# A nanobody against a probable thymidylate kinase

Our target was a probable thymidylate kinase from a Thermoprotei archaeon: MSDVKGLLIALEGIDGAGNTTQARLLARWLRRLGLGVVLTKEPTKGAVGRLIRRRLRRKVRDPFLDTLLFAADRAEHVASVIDPALQRGLVVVTDRYVESSIAYQGAEGADMGWVEAVNSFAPRPDLTIVLDIHPSQALARKKGVREGFEDEDFLLRVREILKARACERGYVVVDASKEVTKVHVDVKRAAEGLVKSAFPSIKRR

We started from this nanobody, numbered sequentially along its chain: QVQLQESGGGLVQAGGSLRLSCAASGSISDFDEMTWYRQAPGKQREWVATMDDDGDADYASSVEGRFTLSRDNAKNTVYLQMNSLKPEDTAVYYCNLLYGSTLYWGQGTQVTVSS

Every structure and binding change here was computed, not measured.

## The loops facing target Lys45, Arg24 and Ser80

We began with p.Asp32Tyr/p.Thr102Leu. The binder's Asp32 formed a salt bridge with target Lys45, and its Thr102 rested against target Ser80. Given these mutations, predicted binding dropped steeply. The mutant could not be placed reliably on the target. Losing the charge pair may have hurt, but we could not separate the two effects.

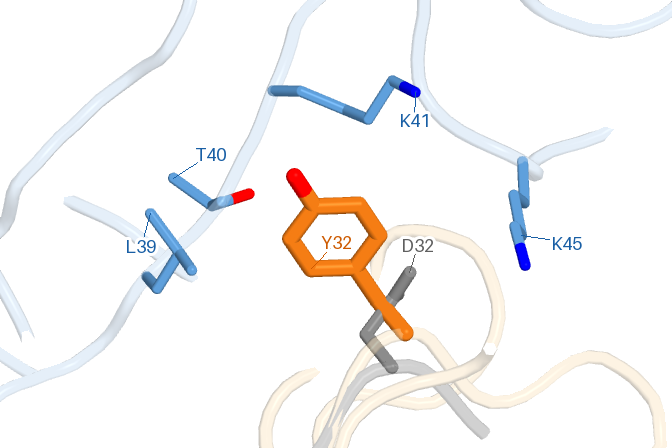
Here is p.Asp32Tyr, with the old side chain gray, the new one orange, and target Leu39, Thr40, Lys41 and Lys45 blue. The close-ups each come from a single predicted structure, whose polar contacts are dashed; the description keeps to bonds found in a majority of the models.

Next came p.Asp53Glu/p.Leu103Glu. Binder Asp53 paired with target Arg24, while Leu103 lay against target Val38 and Ala85 and shared a backbone hydrogen bond with Ser80. Compared with the incumbent, our best design so far, this produced far looser predicted binding. No dependable structure emerged, though a carboxylate would probably suit that greasy patch poorly.

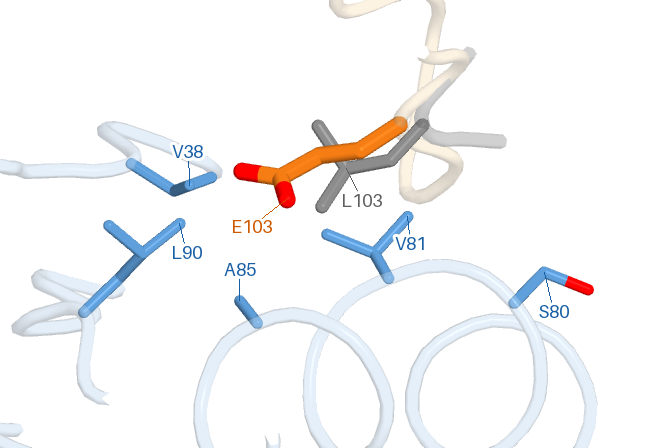
The p.Leu103Glu mutation is laid onto the incumbent's pose, near target Val38, Val81 and Ala85.

Then p.Asp30Gly removed another CDR1 acid that paired with target Lys45. This mutant was predicted to lose affinity. Glycine made a backbone hydrogen bond to that lysine, but the salt bridge was gone, as were the contacts of binder Asp53 with target Arg24 and binder Thr102 with target Ser80. Perhaps a more flexible loop unsettled the wider fit.

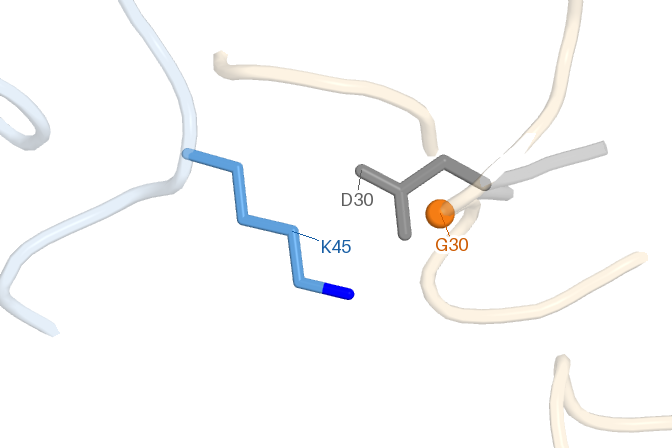
Here p.Asp30Gly sits beside target Lys45.

## CDR3 along target Val38, Thr40 and Val81

In p.Tyr59Phe/p.Leu103Ile, the old CDR2 tyrosine grazed target Arg32, and the leucine met target Val38 and Ala85. Modelled binding fell sharply. With the pose uncertain, we could only suspect the lost hydroxyl or isoleucine's different branching.

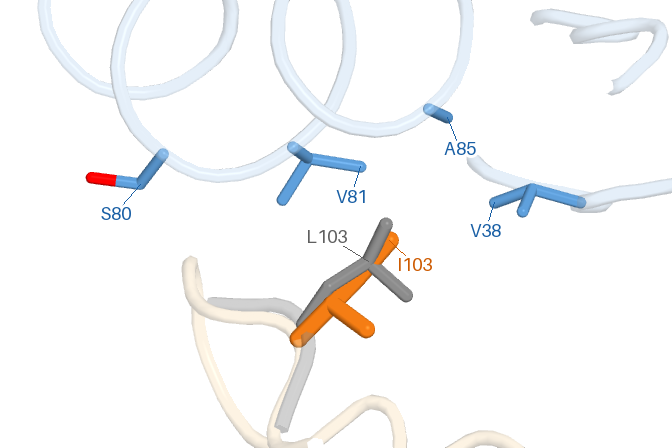
The p.Leu103Ile mutation appears with target Val38, Ser80, Val81 and Ala85.

The mutant p.Thr102Gln/p.Leu103Thr changed neighbours, the first touching target Ser80 and the second covering target Val38 and Ala85. Against the incumbent, it gave much looser computed binding. Its contacts were unresolved, but small, polar threonine plausibly covered the hydrophobic surface less well than leucine.

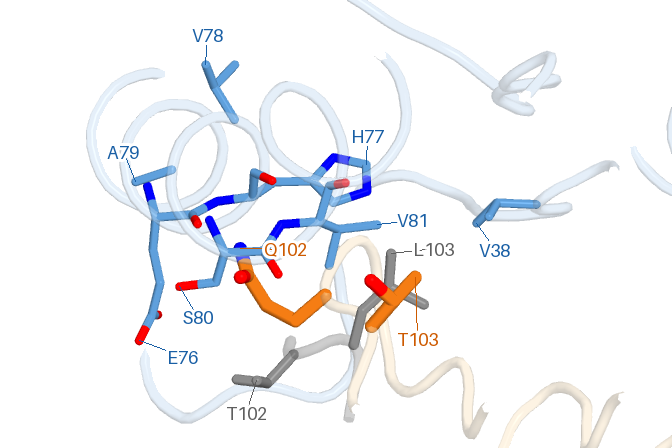
Here p.Thr102Gln/p.Leu103Thr is overlaid on the incumbent's pose, with target Val38 and Glu76 through Val81.

What about p.Leu98Gln/p.Gly100Ala? Binder Leu98 nestled against target Thr40 and Val81, and Gly100 skimmed target Lys45 and Gly46. The mutant was expected to lose a great deal of affinity. Glutamine hydrogen-bonded to Thr40 but gave up the leucine's packing, while alanine kept the glycine's faint contacts. Elsewhere, binder Ser101 stopped leaning on target Glu76, and binder Arg45 approached the like charge of target Arg88. Lost hydrophobic contact was one likely cause, and a strained loop another.

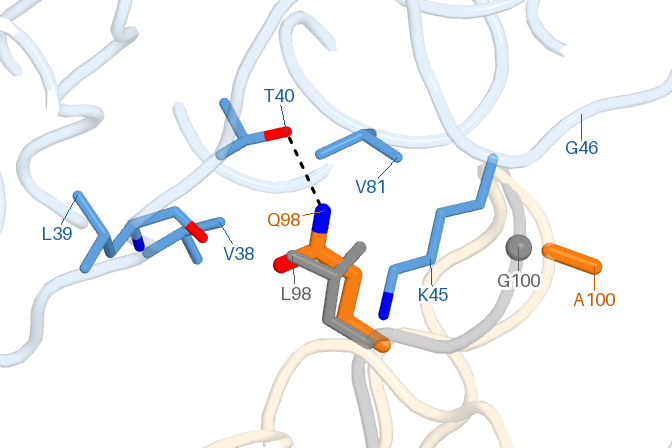
The pair p.Leu98Gln/p.Gly100Ala is shown with target Thr40, Lys45, Gly46 and Val81.

With p.Leu98Lys/p.Ser101Arg, we replaced that same leucine and the serine lying against target Thr44 and Glu76. Predicted binding dropped a long way, and no trustworthy pose remained. You might imagine arginine pairing with Glu76, but burying a lysine near Val81 could have outweighed any such gain.

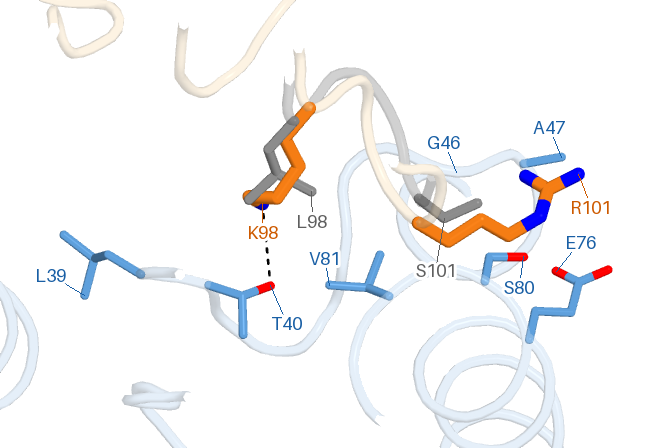
Here is p.Leu98Lys/p.Ser101Arg, with target Thr40, Glu76, Ser80 and Val81.

Then p.Gly100Glu/p.Leu103Thr altered the glycine near target Lys45 and Gly46 and the leucine on target Val38 and Ala85. Relative to the incumbent, still our starting design, it produced far looser modelled binding. We had no firm contacts to read. Threonine again removed hydrophobic bulk, and glutamate may have crowded the loop.

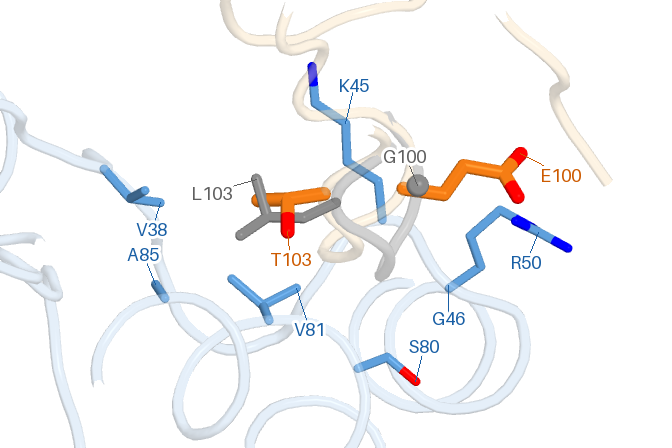
The pair p.Gly100Glu/p.Leu103Thr is placed on the incumbent's pose, near target Val38, Lys45, Arg50 and Val81.

## In and around the edges of the interface

The mutant p.Met34Leu/p.Gly55Asp changed one residue in CDR1 and one in CDR2, neither in lasting contact with the target. It was predicted to gain affinity, and it became the incumbent. Neither new residue made a stable contact either, so contacts did not explain the gain. Better internal packing or extra negative charge facing a basic surface were both possible.

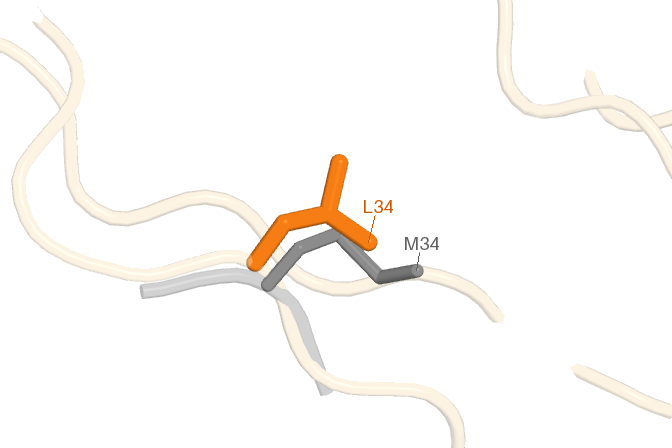
Here is p.Met34Leu, with no target residue near enough to draw.

On that background, p.Thr102Asn replaced the threonine resting on target Ser80. Computed binding stayed about level, and the incumbent stood. Asparagine only brushed target Ser80 and Val81, while binder Ser101 traded its contacts with target Glu76 for packing against Thr44. The threonine's contact seemed dispensable.

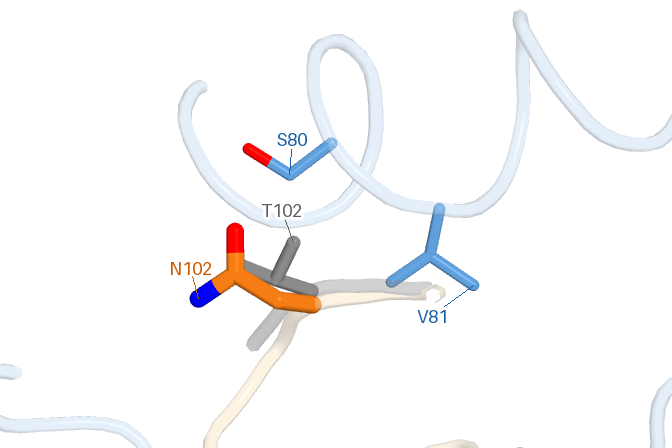
The p.Thr102Asn mutation lies beside target Ser80 and Val81.

Then p.Thr102Ala replaced the same threonine on target Ser80. Compared with the incumbent, it produced tighter predicted binding and was carried forward. Alanine also just brushed Ser80 and Val81, so no new contact accounted for this. A small side chain may have let the loop settle, with no polar group to strip of water.

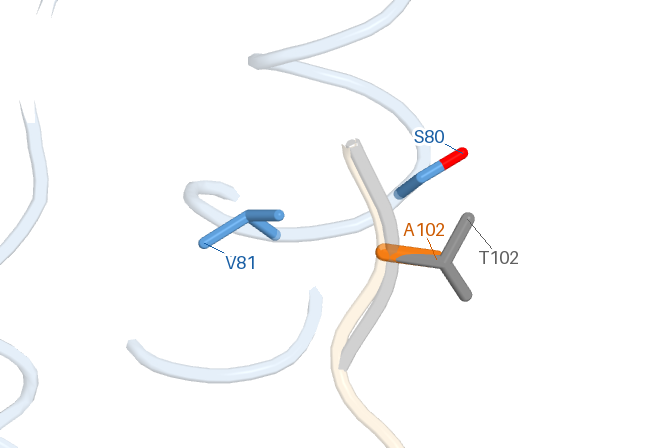
The p.Thr102Ala mutation lies beside target Ser80 and Val81.

In CDR2, p.Asp53Thr removed an acid that by now bridged both Arg24 and Lys45 of the target. The mutant was expected to keep roughly the incumbent's affinity, and it was not adopted. Threonine made no persistent contact, but binder Asp30 regained a salt bridge to Lys45 that the incumbent lacked. Neighbouring acids apparently could cover for one another.

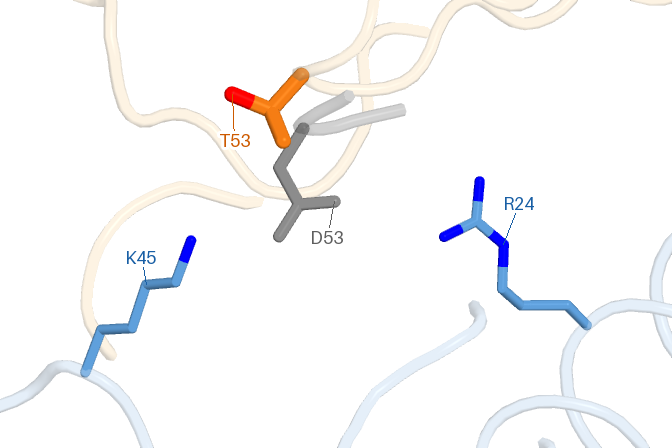
Here p.Asp53Thr appears with target Arg24 and Lys45.

## CDR3 and CDR2 against the target's helices

Now p.Leu103Ile came on its own. The incumbent's leucine touched target Val38, Val81 and Ala85. Given this single mutation, predicted binding dropped steeply. Isoleucine kept both valines and the backbone hydrogen bond to target Ser80, but lost Ala85. The site evidently called for shape as well as hydrophobicity, and branching next to the backbone probably put the bulk in a less useful place.

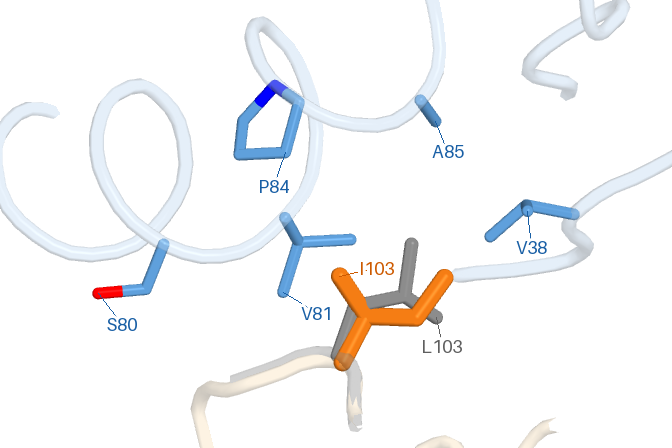
The p.Leu103Ile mutation is drawn among target Val38, Ser80, Val81, Pro84 and Ala85.

In p.Thr50Ser/p.Tyr59Met, the old threonine pressed against target Arg31, and the tyrosine grazed target Arg32. Set against the incumbent, the pair produced much looser modelled binding. Serine hardly reached Arg31, although Met59 made a backbone hydrogen bond to Arg32. Binder Glu33 lost its hydrogen bond to the backbone of target Leu39, and binder Asp53 and Asp54 both lost their salt bridges to target Arg24. Either mutation might have shifted this side of the interface.

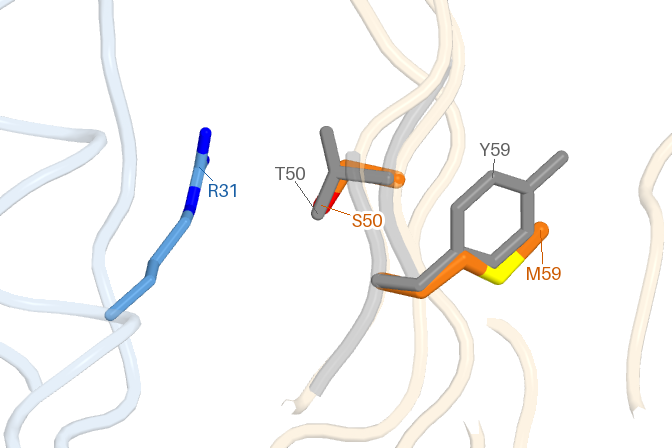
Here is p.Thr50Ser/p.Tyr59Met, with target Arg31.

Back in CDR3, we had p.Ser101Ala/p.Ala102Gly. The serine touched target Thr44 and Glu76, hydrogen-bonding to the latter, and the alanine skimmed target Ser80 and Val81. This mutant was predicted to gain affinity, and both mutations were kept. Ala101 retained only the packing against Glu76, Gly102 stayed in light contact, and binder Asp30 recovered its salt bridge with target Lys45. Smaller residues may have seated the loop more easily, though neither could take the credit alone.

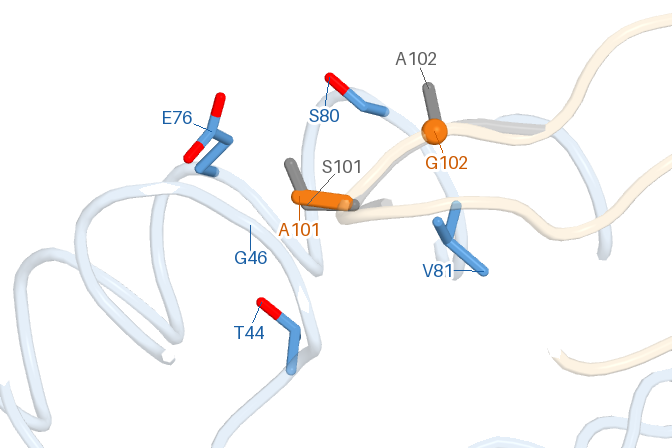
The pair p.Ser101Ala/p.Ala102Gly is shown with target Thr44, Glu76, Ser80 and Val81.

With p.Tyr59Phe/p.Gly100Val, we changed the tyrosine grazing target Arg32 and the glycine skimming target Thr44, Lys45 and Gly46. Computed binding fell sharply. Phenylalanine still grazed Arg32, and valine lightly met target Lys45, Gly46 and Arg50. But binder Asp30 lost its salt bridge, and Ala101 came away from target Glu76. Valine may have distorted a turn suited to glycine, though the missing tyrosine hydroxyl could also have mattered.

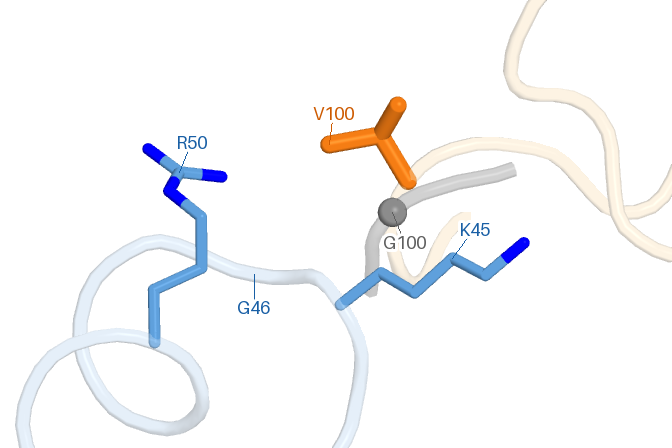
Here p.Gly100Val appears with target Lys45, Gly46 and Arg50.

## The whole interface

The best design carried p.Met34Leu/p.Gly55Asp/p.Ser101Ala/p.Thr102Gly and was predicted to bind far better than the start, with a confidently modelled interface.

Its sequence was: QVQLQESGGGLVQAGGSLRLSCAASGSISDFDELTWYRQAPGKQREWVATMDDDDDADYASSVEGRFTLSRDNAKNTVYLQMNSLKPEDTAVYYCNLLYGAGLYWGQGTQVTVSS

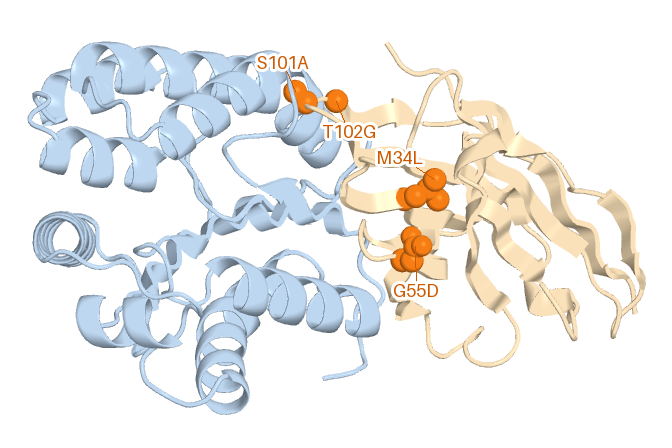
The final complex shows the target in pale blue, the binder in pale orange, and side chains that differ from the start as orange spheres.

So what did this target want? The predictions favored leucine at binder position 103, against target Val38, Val81 and Ala85, with its backbone bonded to Ser80. They also favored keeping Leu98 against target Thr40 and Val81. Between those leucines, they preferred small residues: Gly100, Ala101 and Gly102.

The target's basic surface was met by acids. Binder Asp30, Asp32 and Asp53 paired with target Lys45, Asp53 and Asp54 with target Arg24, Glu33 with target Arg31, Asp58 with target Arg28 and Arg32, and Glu64 with target Arg32. Of these, Asp53 appeared replaceable. Binder Thr50 and Trp47 lay against target Arg31, while framework Tyr37, Arg45 and Trp105, never mutated, engaged the target around Gly36, Arg88 and Leu90. Outside direct contact, binder Leu34 and Asp55 were favored as a pair.

The predictions argued most directly against isoleucine at binder position 103 and glycine at 30. On the weaker evidence of paired mutations, they also disfavored polar or charged residues at 98 and 103, larger residues at 100, and replacing Asp32, Thr50 or Tyr59.